# Substitutions in a helical minibinder against an Acidobacteriota protein

The starting design is a 93-residue minibinder that lays two helices across the strands and loops of its target, a gamma-butyrobetaine hydroxylase-like N-terminal domain-containing protein from an Acidobacteriota bacterium. Every structure and binding outcome here is a computed prediction, not a measurement.

Target sequence: MKPARIEIFPSGELGIVWEDGHESFYPGKDLRCQCRCALCVDEATGRKILDDARVPGDVRPARADPVGNYGINIAFSDGHSTGIYANRWLREHCPCGGPH

Starting binder: SRFERIHREMAHNFFLLMEVIVEEMPPDPEEDLEDVHNSIEKNMVRAMREEGRRRGMSRRDIEREIEKHKKRMKKVKKEAKRELRRKLRERRQ

Predicted starting complex, target first:
Amino acid sequence: MKPARIEIFPSGELGIVWEDGHESFYPGKDLRCQCRCALCVDEATGRKILDDARVPGDVRPARADPVGNYGINIAFSDGHSTGIYANRWLREHCPCGGPH
Amino acid sequence: SRFERIHREMAHNFFLLMEVIVEEMPPDPEEDLEDVHNSIEKNMVRAMREEGRRRGMSRRDIEREIEKHKKRMKKVKKEAKRELRRKLRERRQ
């Protein structure tokens, strides 16, 4: 469940190696468009504020920092630096298409 | 201000992860919340330094803003600890 290693690839993907050895690779734009911070989602209504069409197509993770044992703070090349992604959410949304 | 926005985002993130702690019911949820707080504060400080440099602020003014918001995050931590205790009590049979 917890990340053992986090890498940012030249491809613009975020890579996670999990403690159980599973590997996940997340395209940067997909992560950026799924940010649930208060700038991207209205806290009062739960409605998405972020317009995916306005996110640059070449957006990529610039930095990824663990937050305790519970999440990862990801800063993006478009200047958005406050996004938080729970470890549980990342594992459940691994793009590999397999069960998690 | 942009610093106020960064603070609000980091406080939001802190409560989001507090909810995950409640859901997982770890052995020491208050210690886990403290670790999350310390990570969030470190990330907030970094984001504020980057923003201040981008805006051409002096180092002194940047550090003043950071100290102001670190004090505010201590109050957020106290509130989150109370909410954590309340939510964990509600989950007991």
């Amino acid at each position: 469940m917890k990340p053992a290693r986090i890498e940012i690839f030249p491809s613009g993907e975020l890579g996670i190696v999990w403690e159980d050895g599973h590997e996940s690779f997340y395209p940067g734009k997909d992560l950026r468009c799924q940010c649930r911070c208060a700038l991207c989602v209205d806290e009062a209504t739960g409605r998405k504020i972020l317009d995916d069409a306005r996110v640059p197509g070449d957006v990529r993770p610039a930095r990824a920092d663990p937050v305790g044992n519970y999440g990862i703070n990801i800063a993006f090349s478009d200047g958005h630096s406050t996004g938080i992604y729970a470890n549980r959410w990342l594992r459940e949304h691994c793009p590999c298409g397999g069960p998690h | 201000s942009r610093f106020e926005r960064i603070h609000r985002e980091m406080a939001h993130n802190f409560f989001l992860l507090m909810e995950v702690i409640v859901e997982e019911m770890p052995p020491d949820p208050e210690e886990d919340l403290e670790d999350v707080h310390n990570s969030i504060e470190k990330n907030m400080v970094r984001a504020m330094r980057e923003e201040g440099r981008r805006r051409g602020m002096s180092r002194r003014d940047i550090e003043r803003e950071i100290e102001k918001h670190k004090k505010r995050m201590k109050k957020v931590k106290k509130e989150a600890k109370r909410e954590l205790r309340r939510k964990l009590r509600e989950r007991r049979q």

Helix 1 runs from target Leu39, past target Thr82 and Ile84, to target Arg88. Helix 2 crosses target Val67 and reaches target Arg63 and Asp65. Both helices touch target Tyr70. Below, residues belong to the binder unless marked as the target's.

## p.Val20Leu and p.Glu24Asn

Val20 and Glu24, on helix 1, both rest against target Tyr70. For this candidate, the predicted strength of binding shrinks. Asn24 gains a hydrogen bond to the tyrosine, but Leu20 only grazes the target, and Leu17 and Val36 each lose a contact. The larger leucine may fit poorly, and the starting sequence remains the working design.

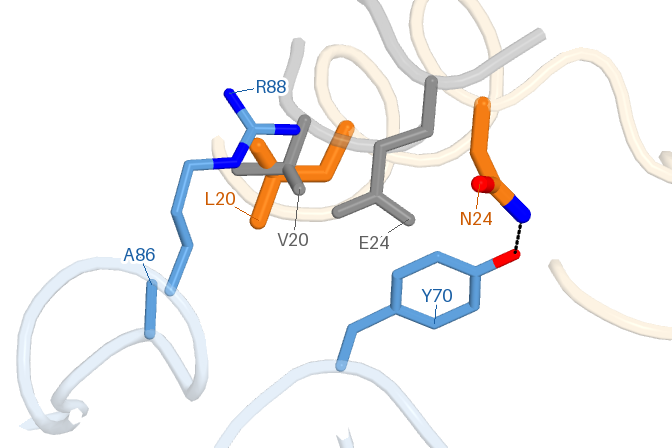
p.Val20Leu and p.Glu24Asn near target Tyr70, Ala86 and Arg88, with old side chains gray, new ones orange and target residues blue. These views use one predicted model apiece and draw its polar contacts as dashes; the description keeps to bonds found in a majority of the models.

## p.Asp32Leu and p.Val36Thr

On helix 2, Asp32 hydrogen-bonds to target Tyr70 and Val36 sits against it. With these substitutions, modelled binding comes out far weaker than for the working design. No reliable pose emerges, so I can only infer that removing a hydrogen-bond partner and making a nonpolar contact polar suits the tyrosine badly.

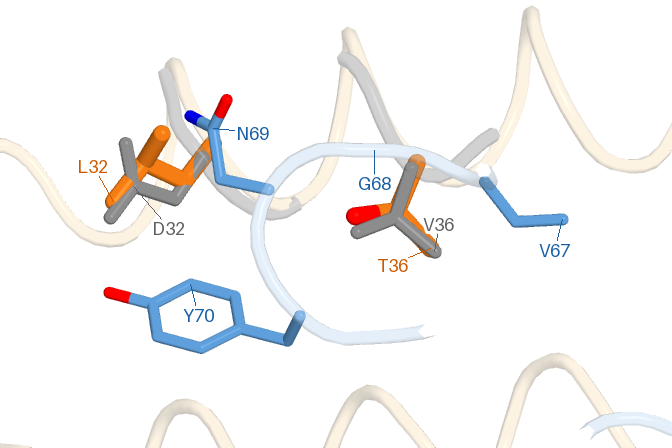
p.Asp32Leu and p.Val36Thr beside target Val67 through Tyr70.

## p.Arg46Phe and p.Glu50Ile

Further along helix 2, Arg46 forms a salt bridge with target Asp65, and Glu50 with target Arg63. The prediction is that this pair weakens binding. Phe46 leans on target Arg63, while Ile50 finds no lasting partner. Losing both bridges probably outweighs relieving the repulsion between Arg46 and target Arg63.

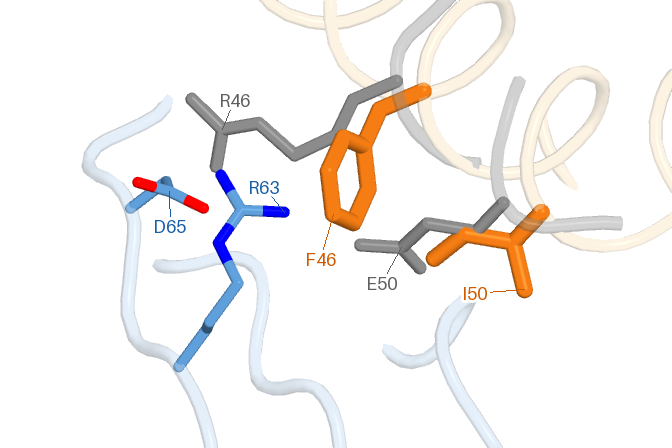
p.Arg46Phe and p.Glu50Ile with target Arg63 and Asp65.

## p.Asn13Asp and p.Glu24Gly

Asn13, on helix 1, hydrogen-bonds to the backbone of target Thr82 and touches target Ile84; Glu24 meets target Tyr70. For this variant, computed binding strength falls sharply, and its placement is uncertain. Aspartate cannot donate a hydrogen bond as asparagine does, and glycine tends to destabilize helices, so either could be responsible.

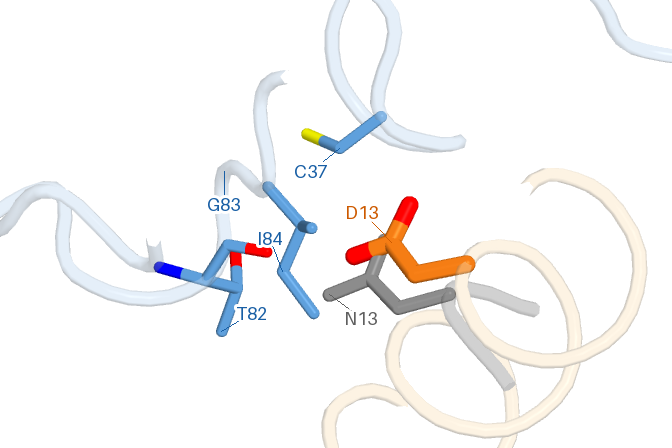
p.Asn13Asp near target Thr82 and Ile84.

## p.Glu9Arg and p.Arg46Glu

Glu9, on helix 1, hydrogen-bonds to the loop backbone at target Ala38 and Leu39, while Arg46 pairs with target Asp65. With both charges reversed, predicted binding comes out weaker. Arg9 bonds to target Thr82 instead, and Glu46 sits near the like-charged target Asp65. Both changes plausibly cost something.

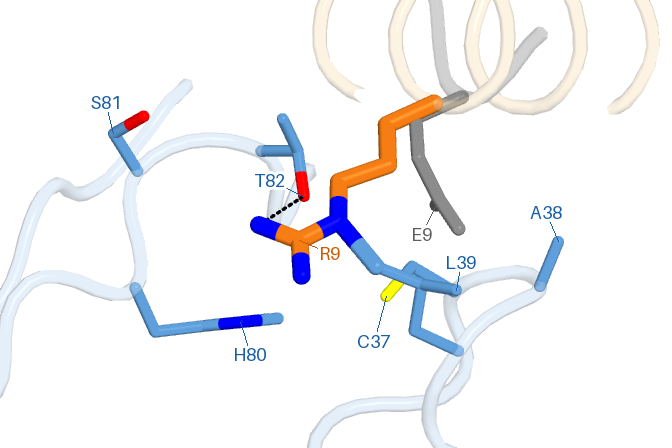
p.Glu9Arg among target Ala38, Leu39 and Thr82.

## p.Arg5Gln and p.Ser39Asp

Arg5, early in helix 1, lies against target Leu39. Ser39, on helix 2, touches target Val67 and hydrogen-bonds to the backbone of target Gly68. These substitutions are expected to strengthen binding, and both enter the working design.

Asp39 keeps serine's contacts, Gln5 only brushes target Leu39, and Glu9 loses touch with target Cys37. The contacts don't explain the gain, though a carboxylate may accept the backbone hydrogen bond better.

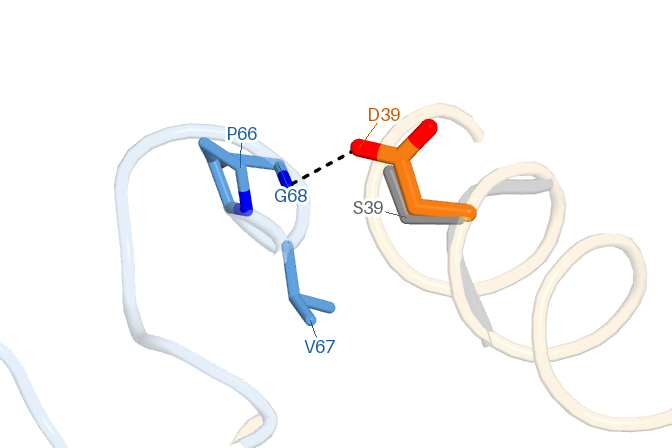
p.Ser39Asp beside target Pro66, Val67 and Gly68.

## p.Glu23Ala and p.Asn43Pro

Glu23, on helix 1, forms a salt bridge with target Arg88; Asn43, on helix 2, hydrogen-bonds to target Asn73. For this candidate, predicted binding strength holds about level, and neither substitution is kept. Both interactions go, as does the Glu50 bridge, but Pro43 touches target Asn73 and Ile40 reaches target Ile84, which may compensate.

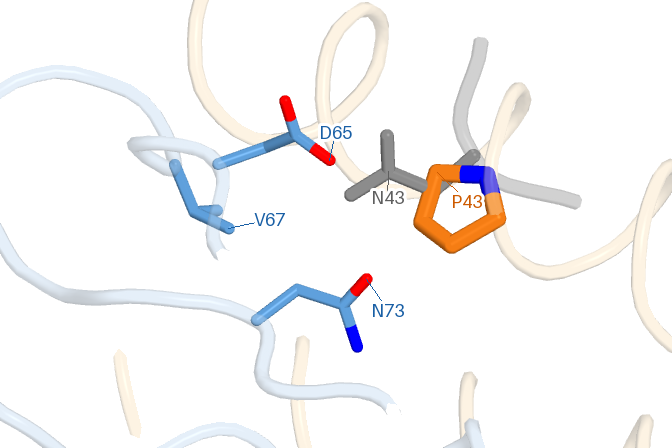
p.Asn43Pro with target Asp65, Val67 and Asn73.

## p.His12Ala and p.Glu50Asp

His12, on helix 1, contacts target Glu43, and Glu50 pairs with target Arg63. With both shortened, computed binding comes out about equal to the working design, which stays unchanged. Ala12 hardly reaches its neighbor and Asp50 makes no stable contact, suggesting that both original interactions are dispensable.

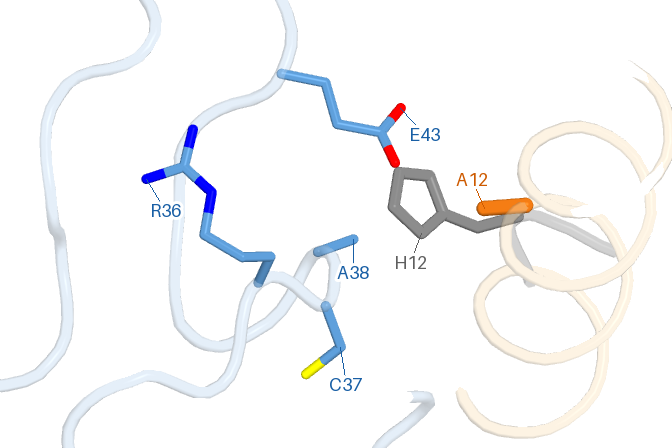
p.His12Ala near target Cys37 and Glu43.

## p.Gln5Arg and p.Asp39Thr

Gln5 skims target Leu39, while Asp39 bonds to the backbone of target Gly68. The prediction is that this pair greatly weakens binding. Arg5 regains its original contact and Thr39 still touches target Val67, but the backbone bond goes and Val36 leaves target Tyr70. I suspect the lost bond, although position 5 may contribute.

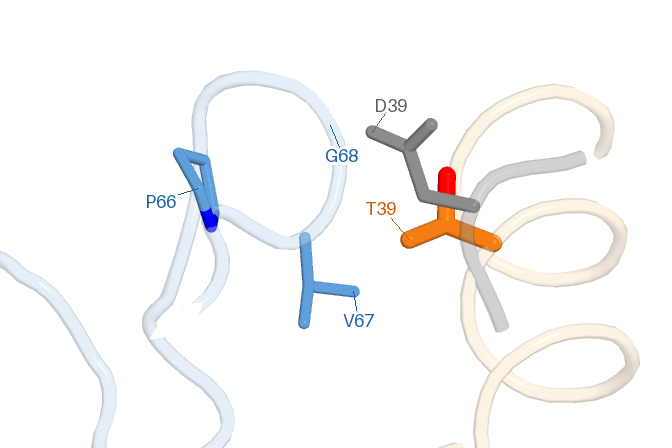
p.Asp39Thr beside target Val67 and Gly68.

## p.Ile21Trp and p.Asp39Phe

Ile21, on helix 1, sits against target Tyr70, and Asp39 engages target Val67 and Gly68. For this variant, modelled binding strength drops steeply, with no dependable pose. The aromatic rings may be too bulky, and phenylalanine's side chain cannot replace aspartate's hydrogen bond.

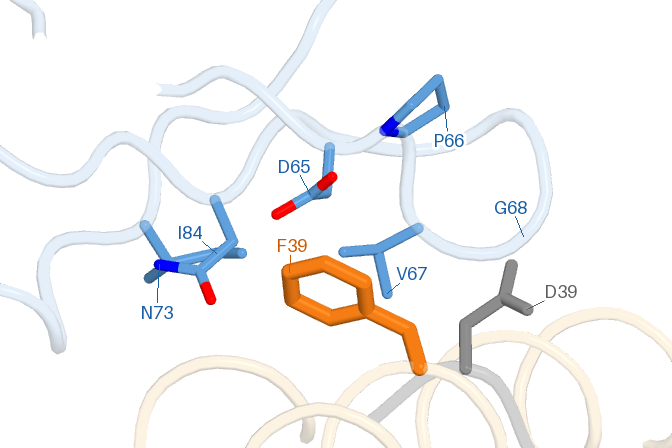
p.Asp39Phe laid onto the working design's pose, near target Val67, Gly68 and Asn73.

## p.Glu23Asp and p.Glu50Phe

Glu23 and Glu50 form salt bridges with target Arg88 and Arg63, respectively. With these substitutions, predicted binding comes out about the same, and neither is carried forward. Asp23 preserves its bridge, while Phe50 has no consistent partner. Again, position 50 seems to matter little.

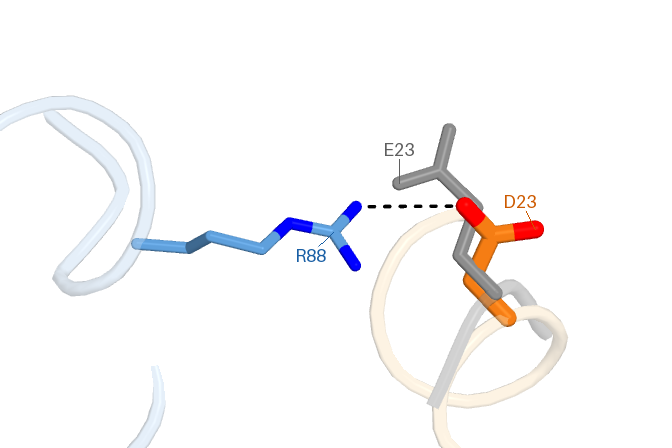
p.Glu23Asp with target Arg88.

## p.His12Phe and p.Arg46Asp

His12 touches target Glu43, and Arg46 contacts target Arg63 and Asp65. This pair is expected to weaken binding. Phe12 keeps histidine's contact, but Asp46 disengages, and new contacts from Ile6 and Ile40 apparently don't make up for it. All three Arg46 replacements lose the bridge to target Asp65 and fare worse, which suggests it matters, though none is tested alone.

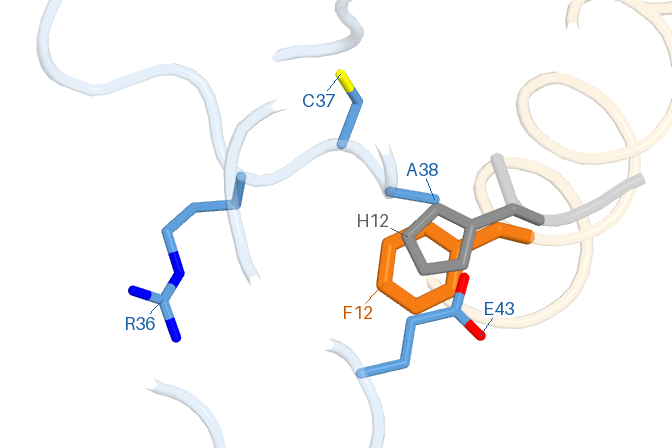
p.His12Phe near target Cys37 and Glu43.

## p.Leu16Met and p.Val20Glu

On helix 1, Leu16 only just reaches target Ile84, and Val20 rests on target Tyr70. For this candidate, the predicted strength of binding grows, and both substitutions join the working design.

Met16 settles against target Ile84. Glu20 lies along target Tyr70, Ala86 and Arg88 and forms a salt bridge with that arginine, while the Glu50 bridge disappears. Methionine's flexible reach and the new charge pair could each help, but their effects can't be separated.

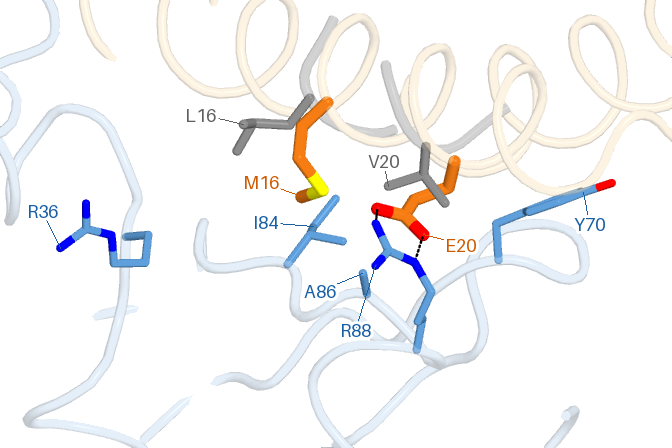
p.Leu16Met and p.Val20Glu with target Tyr70, Ile84, Ala86 and Arg88.

## p.Glu9Arg and p.Asp39Trp

Glu9 now touches target Leu39 and hydrogen-bonds to target Thr82, while Asp39 holds the backbone of target Gly68. With these substitutions, computed binding comes out far weaker. Arg9 bonds to target His80 and Thr82, but Trp39 loses the backbone bond, and Leu17, Ile40 and Asn43 each lose an interaction. Tryptophan's bulk may be displacing helix 2.

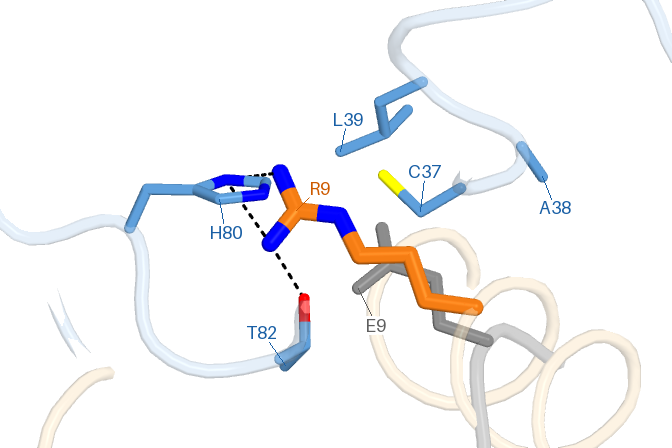
p.Glu9Arg among target Leu39, His80 and Thr82.

## p.Leu17His and p.Glu20Asp

Leu17, on helix 1, nestles among target Val67, Tyr70, Ile84 and Ala86, and Glu20 bridges to target Arg88. The prediction is that this pair severely weakens binding. There is no trustworthy pose to inspect, but polar histidine probably suits that hydrophobic patch poorly, and aspartate may be too short.

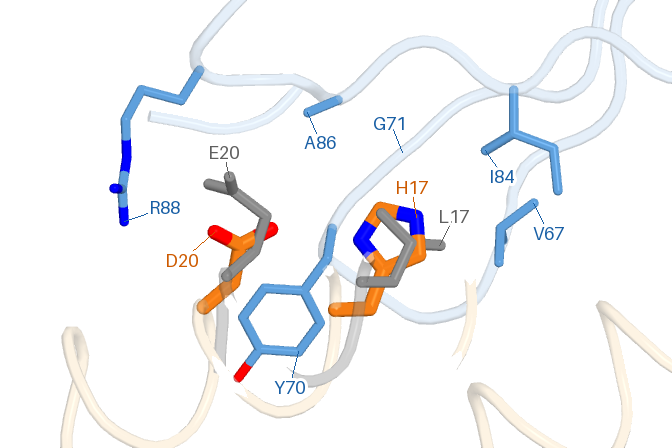
p.Leu17His and p.Glu20Asp near target Val67, Tyr70, Ile84 and Arg88.

## p.Asn13Ile and p.Val36Ile

Asn13 bonds to the backbone of target Thr82, and Val36 touches target Tyr70. For this variant, modelled binding strength declines. Ile13 keeps contact with target Ile84 but loses the hydrogen bond, while Ile36 spreads onto target Val67 and Gly68. The extra contact may crowd the site or simply fail to repay the lost bond.

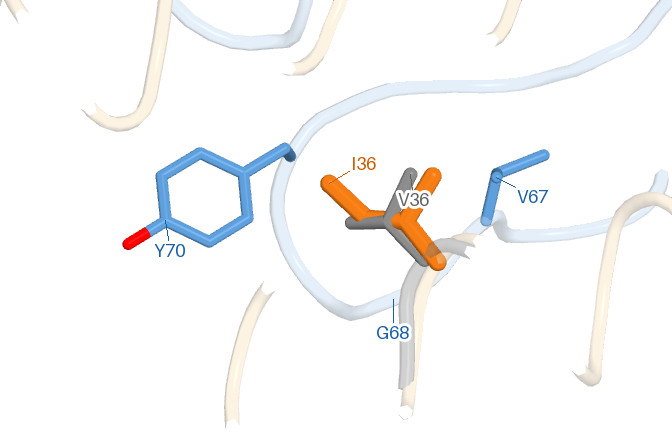
p.Val36Ile beside target Val67, Gly68 and Tyr70.

## The final design and what the target wants

The best design carries p.Arg5Gln, p.Leu16Met, p.Val20Glu and p.Ser39Asp. It is predicted to bind far better than the start, with a confidently modelled interface.

Final binder: SRFEQIHREMAHNFFMLMEEIVEEMPPDPEEDLEDVHNDIEKNMVRAMREEGRRRGMSRRDIEREIEKHKKRMKKVKKEAKRELRRKLRERRQ

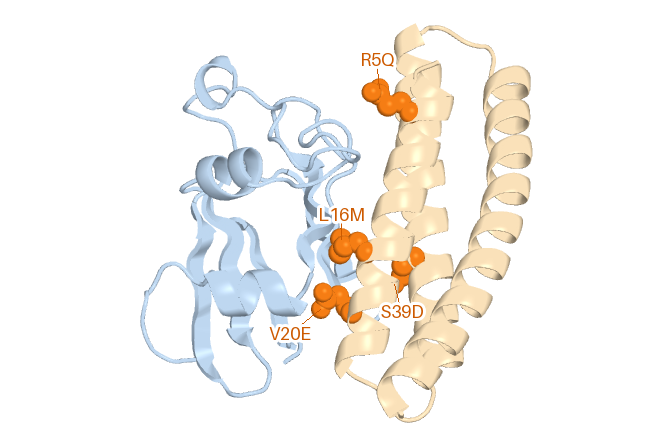
The final complex, with the target pale blue, the binder pale orange and side chains that differ from the start as orange spheres.

The predictions favor a nonpolar center, with Met16, Leu17, Ile21, Val36 and Ile40 covering target Val67, Tyr70, Ile84 and Ala86. Around it, they favor hydrogen-bonding side chains: Glu9 and Asn13 for target Thr82, Asp32 for target Tyr70, and compact Asp39 for the backbone of target Gly68. Complementary charges complete the interface, with Glu20 facing target Arg88 and Arg46 facing target Asp65. Positions 12, 23, 43 and 50 look more forgiving.

Because every candidate pairs two substitutions, these preferences are inferences. With that caveat, the predictions argue against threonine or aromatics at 39, arginine at 9, a polar residue at 17, replacing Asn13 or Arg46, and giving up a central hydrogen bond for more hydrophobic bulk.